The target is the PARK2 co-regulated protein.

Target sequence: MVEIEKLDYHHYLPLFFDGLCDTTHPYDFFARQGIHDMLEHGGMKILPVIPQLIIPIKNALNTRNKQIICTTLKVLQHLVVSADMVGEALVPYYRQILPVLNIFKNVNVNTGDGIDYSQQKRENIGDLIQETLEIFELYGGEDAFINIKYMIPTYESCIYN

Starting binder: MKKKKMSRREIYRMKRFAIFLRDSVKVFLENTDALAEAMRNDPMYAGLSPEELKEEAKRFISSLKDFLKALEERLKELEEEEKELSQ

All structures and binding outcomes here are computational predictions, and none has been measured.

How does the starting design, the first baseline, respond to D42N+A46Q in the loop after its second helix? Predicted binding is greatly reduced, and the complex can no longer be modelled reliably. The binder's Asp42 lies against target Phe29 and forms a salt bridge with target Arg32, while Ala46 makes no consistent contact. Asparagine keeps the size of aspartate but not its charge, so losing the bridge is a plausible cause, though Gln46 may contribute.

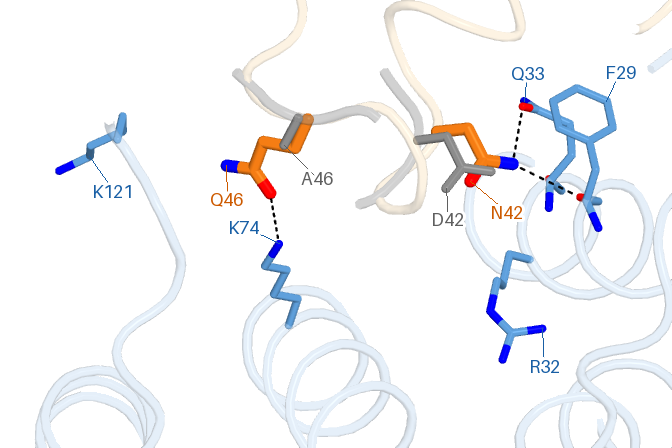
D42N+A46Q near target Phe29, Arg32, Gln33 and Lys74, with old side chains in gray, new ones in orange and target residues in blue. The close-ups each come from a single predicted structure, whose polar contacts are dashed; the description keeps to bonds found in a majority of the models.

What does S24A+F60M do in the first and third helices? Predicted binding is reduced. Ala24 touches target Phe30 just as serine does. Phe60 covers target His25, Pro26 and Phe29, whereas Met60 misses the proline, and the binder's Tyr45 and Phe20 lose target Phe29 and Met1, respectively. A flexible methionine may cover this patch less well than a flat ring, but neither change is tested alone.

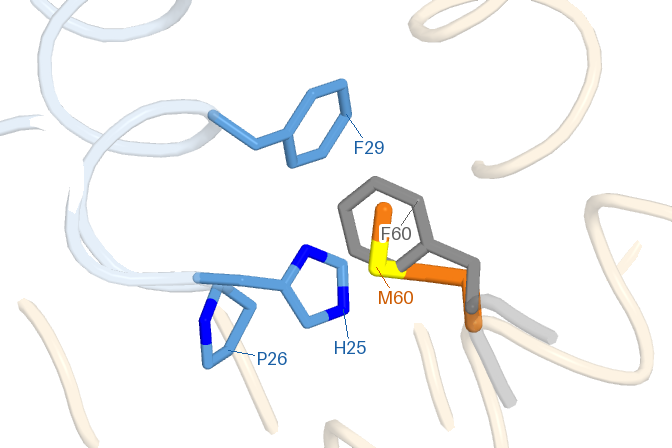
F60M beside target His25, Pro26 and Phe29.

How does the single loop change D42W fare? Predicted binding is sharply reduced, leaving no trustworthy model of the complex. Tryptophan cannot form the salt bridge with target Arg32, and it needs far more room beside target Phe29. The loss belongs to position 42, although charge and bulk could each be responsible.

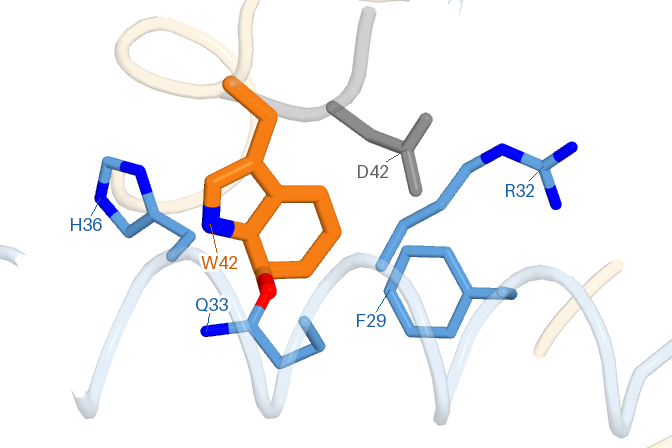
D42W with target Phe29, Arg32, Gln33 and His36.

What follows from P43I+F67L, in the loop and third helix? This variant has reduced predicted binding. Ile43 keeps proline's contact with target Lys74 and adds Thr71, while Leu67 reaches the same target residues as Phe67: Pro26, Tyr27 and Phe30. Elsewhere, the binder's Phe17 loses target Tyr27 and its Ser24 loses target Phe30. The smaller leucine may support this aromatic cluster less well, or removing proline may loosen the loop.

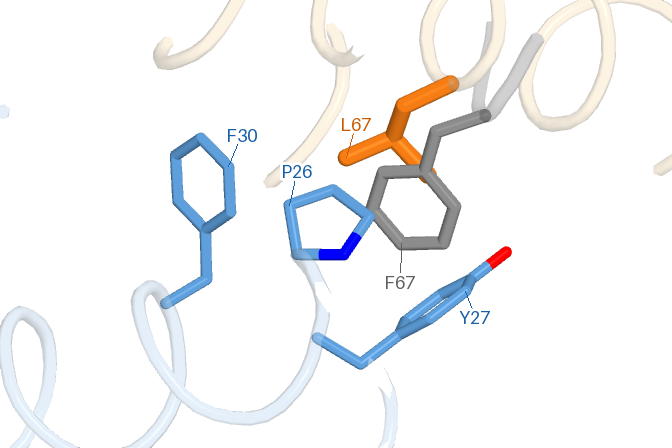
F67L against target Pro26, Tyr27 and Phe30.

What happens with F17V+D42E, in the first helix and the loop? Predicted binding is greatly reduced, and the binder's placement becomes uncertain. Its Phe17 spans target Tyr12, Leu15, Phe16 and Tyr27, a broad hydrophobic surface that valine is probably too short to cover. Glu42 keeps the charge that pairs with target Arg32 but carries it farther out. Either change could account for the loss.

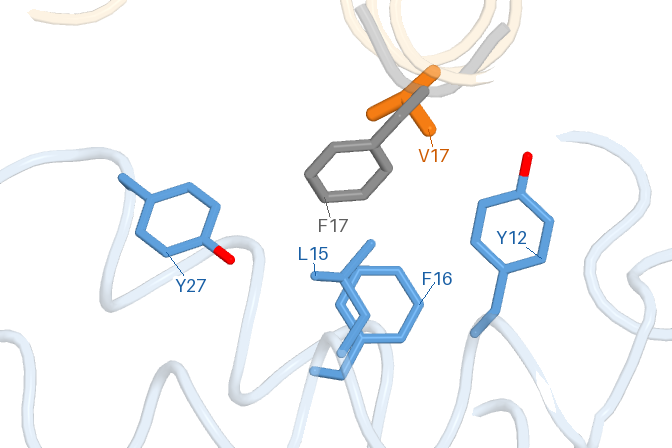
F17V, with the variant laid onto the earlier design's pose, beside target Tyr12, Leu15, Phe16 and Tyr27.

Where does S24I+P43K lead? Predicted binding is again much reduced, with no dependable complex to inspect. The binder's Ser24 sits against target Phe30, where a branched isoleucine may be crowded. Its Pro43 touches target Lys74, so a lysine there could bring like charges together. Both explanations are inferences, and this variant cannot separate them.

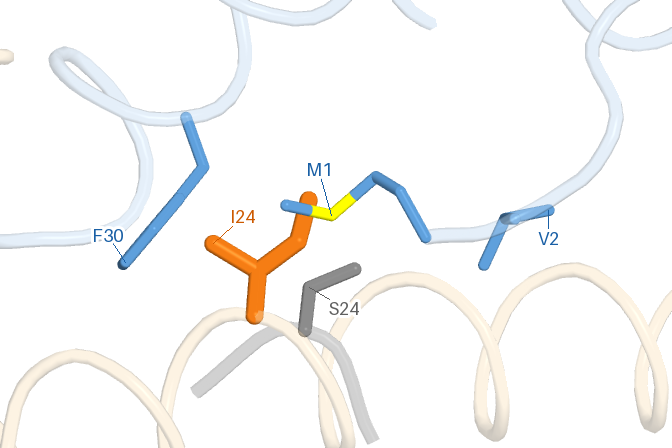
S24I near target Met1, Val2 and Phe30.

How does Y45Q+F67W, in the loop and third helix, compare with the baseline? Predicted binding is strongly reduced, and no reliable arrangement emerges. Glutamine removes the binder ring that rests on target Phe29, while tryptophan enlarges the one fitted against target Pro26, Tyr27 and Phe30. The cause may be too little hydrophobic surface at one site, too much bulk at the other, or both.

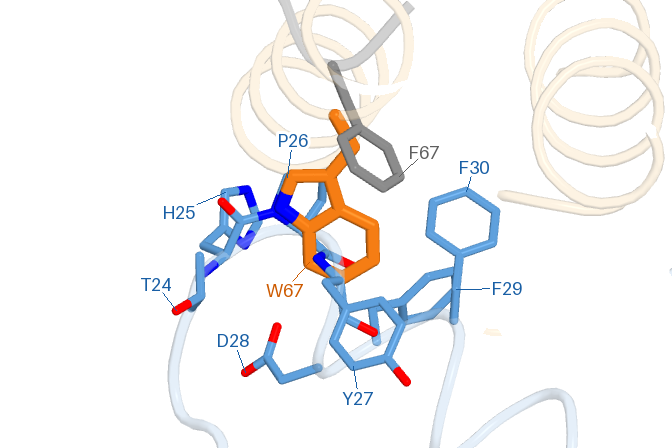
F67W, with the variant laid onto the earlier design's pose, among target residues including Pro26, Tyr27 and Phe30.

What is the effect of N41H in the second helix? Predicted binding is essentially unchanged. Neither asparagine nor histidine engages the target consistently here, which probably explains the tolerance. The binder's Phe20 picks up target Val2 to no evident benefit, and the starting design remains the baseline.

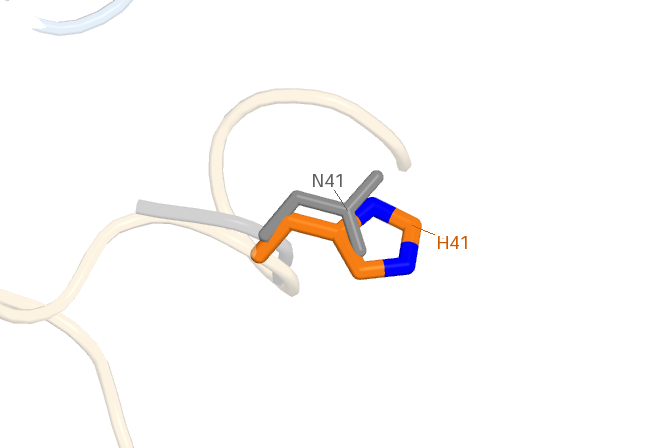
N41H, with no target residue close enough to be drawn.

What does F67L do by itself? Predicted binding is greatly reduced, and the binder has no well-defined placement. This isolates the importance of Phe67, whose ring probably fills the space by target Pro26, Tyr27 and Phe30 better than leucine can. The same change does less harm alongside P43I, a difference the contacts do not explain.

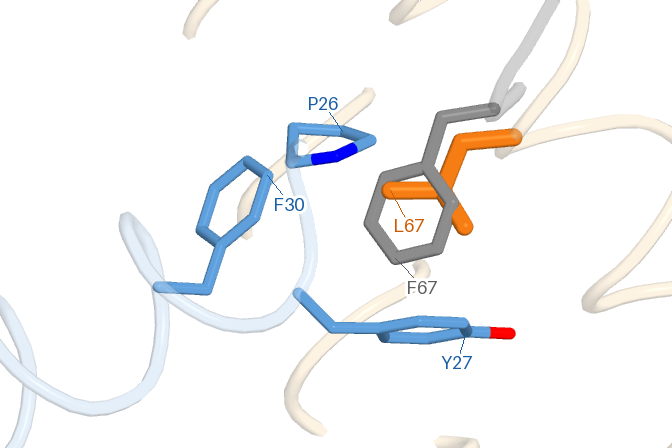
F67L alone, beside target Pro26, Tyr27 and Phe30.

And L64G, in the third helix? The result is a large reduction in predicted binding, without a credible model of the complex. The binder's Leu64 presses against target Pro26 and Phe30. Glycine removes that hydrophobic side chain and tends to destabilize helices, so both the interface and the binder's fold may suffer.

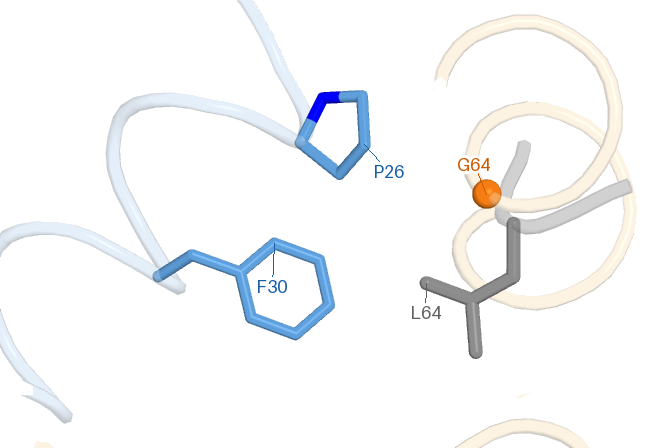
L64G next to target Pro26 and Phe30.

What comes of R16Q+F20L in the first helix? Predicted binding is improved, and this variant becomes the baseline. The binder's Gln16, like the arginine before it, only grazes target Tyr12. Leu20 keeps target Met1 and Phe16 but gives up Ile4 and Leu7, and the binder's Ala38 loses its backbone hydrogen bond to target Gln33. These losses do not explain the gain, and neither change can be credited alone.

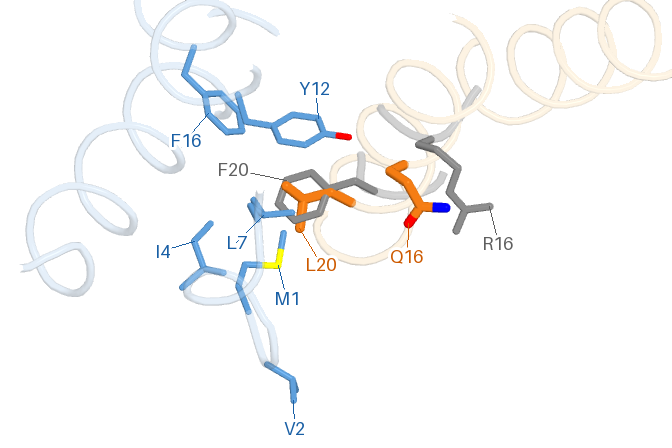
R16Q+F20L near target Met1, Ile4, Leu7, Tyr12 and Phe16.

How does this baseline respond to S24G? Predicted binding stays about the same, so serine is retained. The binder's Ser24 now touches target Met1 and Phe30, whereas glycine only brushes Phe30. The serine side chain therefore seems to contribute little, even though it lies within the interface.

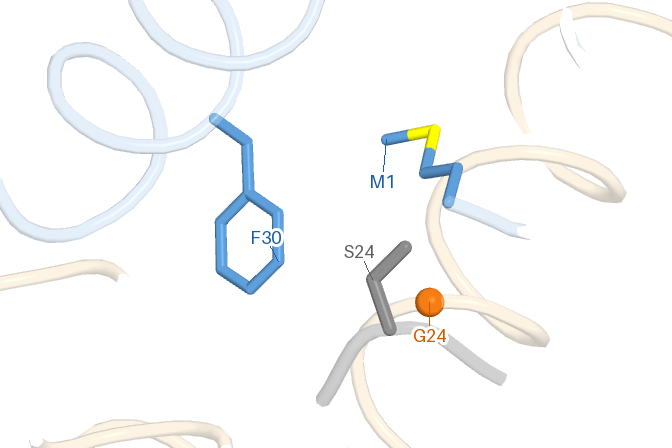
S24G with target Met1 and Phe30.

What about L21K+L64I, in the first and third helices? Predicted binding is severely reduced, and the modelled complex becomes unreliable. The binder's Leu21 only skims target Phe16 and Phe30 in this baseline, but lysine would put a charge beside those nonpolar rings. Ile64 stays hydrophobic, yet branches closer to the backbone and may fit target Pro26 and Phe30 differently. The two effects cannot be separated.

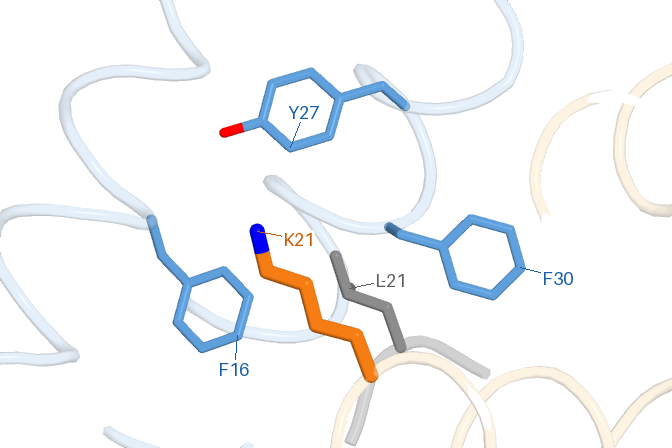
L21K, with the variant laid onto the earlier design's pose, near target Phe16, Tyr27 and Phe30.

What does N41H do in a binder carrying R16Q+F20L? This time predicted binding is improved, and His41 joins the baseline. It lies against target His36, where asparagine has no lasting contact. The binder's Ala38 regains its hydrogen bond to target Gln33 and its Ser63 nestles against target His25, although Leu64 loses target Pro26. Since N41H is neutral in the starting design, its value appears to depend on the surrounding sequence.

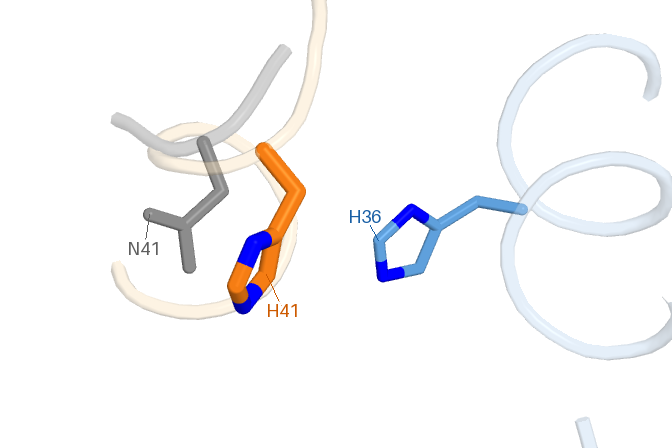
N41H beside target His36.

How does R13W+P43E fare, in the first helix and the loop? With both changes, predicted binding is improved, and they are carried forward. Trp13 gives up arginine's salt bridge with target Asp8 but keeps a hydrogen bond to His11 and spreads across Asp8, His11 and Tyr12. Where proline merely touches target Lys74, Glu43 forms a salt bridge with it, hydrogen-bonds to Thr71 and contacts Arg32. Broader coverage and complementary charge may both help, despite lost contacts elsewhere, including the one between binder His41 and target His36.

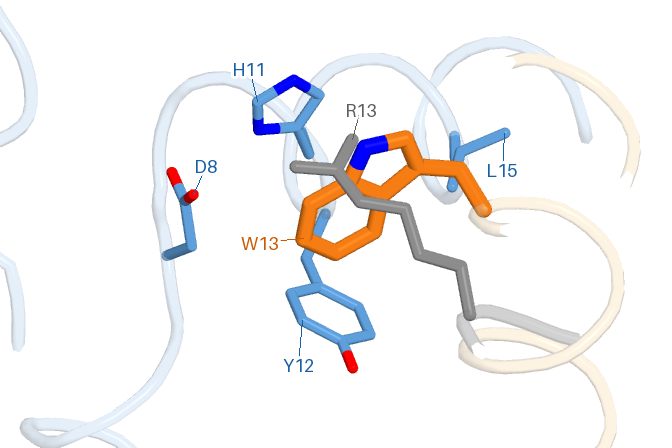
R13W against target Asp8, His11, Tyr12 and Leu15.

What happens when W13F follows? Predicted binding is reduced. Phe13 retains contact with target His11 but loses Asp8 and Tyr12, and its ring cannot donate tryptophan's hydrogen bond. The binder's Phe17 regains target Tyr27 and its Glu43 hydrogen-bonds to target Gln67, without making up the difference. Tryptophan's size and ring NH probably both matter.

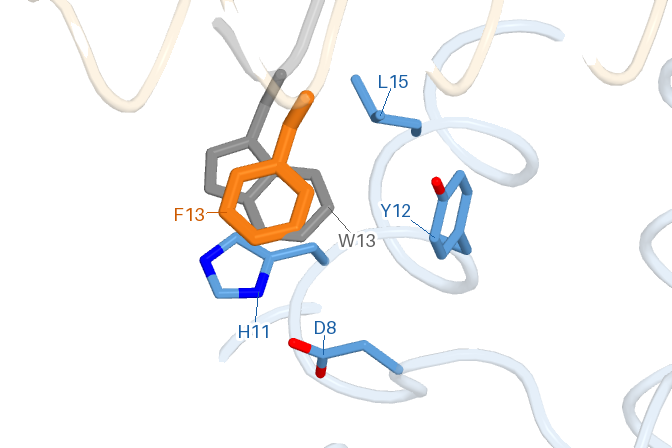
W13F near target Asp8, His11, Tyr12 and Leu15.

What is the outcome of F17Y+D66E, in the first and third helices? Predicted binding is greatly reduced. Tyr17 keeps target Leu15 and Phe16 but loses Tyr12, and the binder's Trp13 loses its hydrogen bond to target His11. Neither acid at binder position 66 contacts the target consistently. Suspicion therefore falls on the added hydroxyl, which may fit this hydrophobic patch poorly, though it is not tested alone.

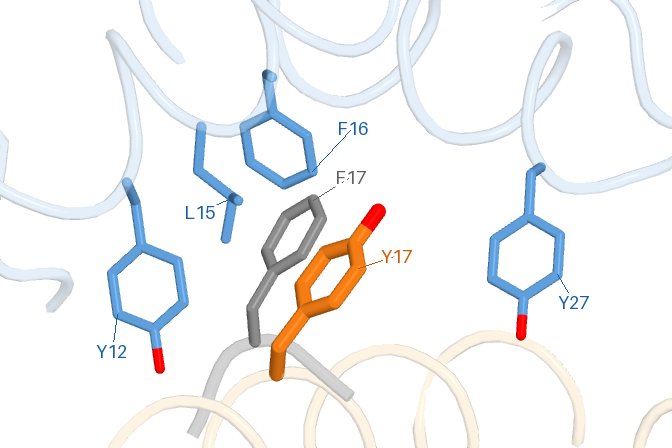
F17Y among target Tyr12, Leu15, Phe16 and Tyr27.

How does W13Y+E43P compare with the baseline? Predicted binding is reduced. Tyr13 still covers target Asp8, His11 and Tyr12, exchanging the hydrogen bond to His11 for one to Asp8 and a backbone one with Tyr12. Pro43 touches target Thr71 and Lys74 but cannot form glutamate's hydrogen bond or salt bridge. Losing those polar interactions is a plausible cause, although tyrosine may share the responsibility.

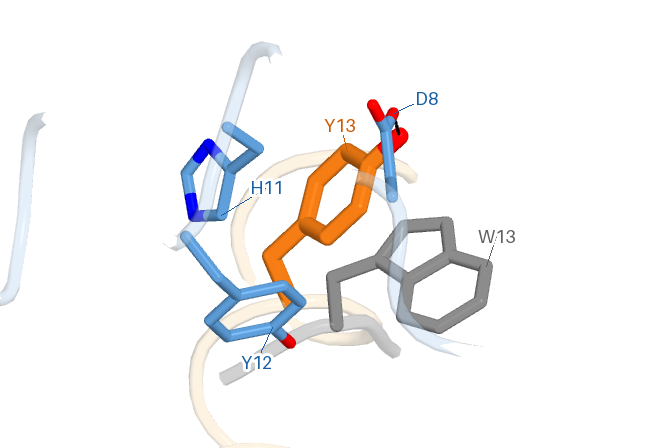
W13Y, with the old binder laid onto the new pose, beside target Asp8, His11 and Tyr12.

The best design overall carries R13W+R16Q+F20L+N41H+P43E. Its predicted binding is greatly improved over the start, and its interface is modelled with confidence.

Final binder: MKKKKMSRREIYWMKQFAILLRDSVKVFLENTDALAEAMRHDEMYAGLSPEELKEEAKRFISSLKDFLKALEERLKELEEEEKELSQ

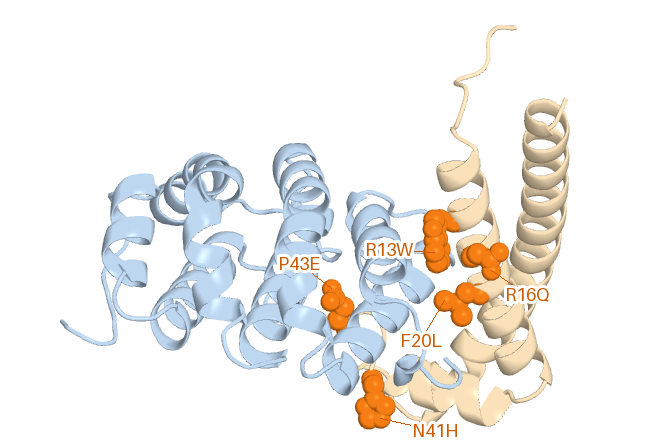
The whole final complex, with the target in pale blue, the binder in pale orange and side chains that differ from the start as orange spheres.

The predictions favor a binder that covers this target's aromatic surface with closely fitting hydrophobic side chains. Phe67 and Leu64 have the clearest support, lying against target Pro26 and Phe30, with Phe67 also reaching Tyr27. Phe17 against target Tyr12, Leu15 and Phe16, and Phe60 and Tyr45 around target Phe29, also appear worth keeping, as does a nonpolar residue at 21, though the evidence there comes from paired changes. Leucine is accommodated at 20, and a small residue suffices at 24.

Around that core, the predictions favor tryptophan at binder position 13, hydrogen-bonded to target His11, and acidic loop residues facing the target's positive charges: Asp42 for Arg32 and Glu43 for Lys74. Histidine at 41 helps in one context, though its contact with the target does not persist. The predictions argue against shrinking positions 13, 64 or 67 and against tryptophan at 42. More tentatively, they discourage any other replacement of Asp42, valine or tyrosine at 17, bulk at 24, and positive charge at 21 or 43.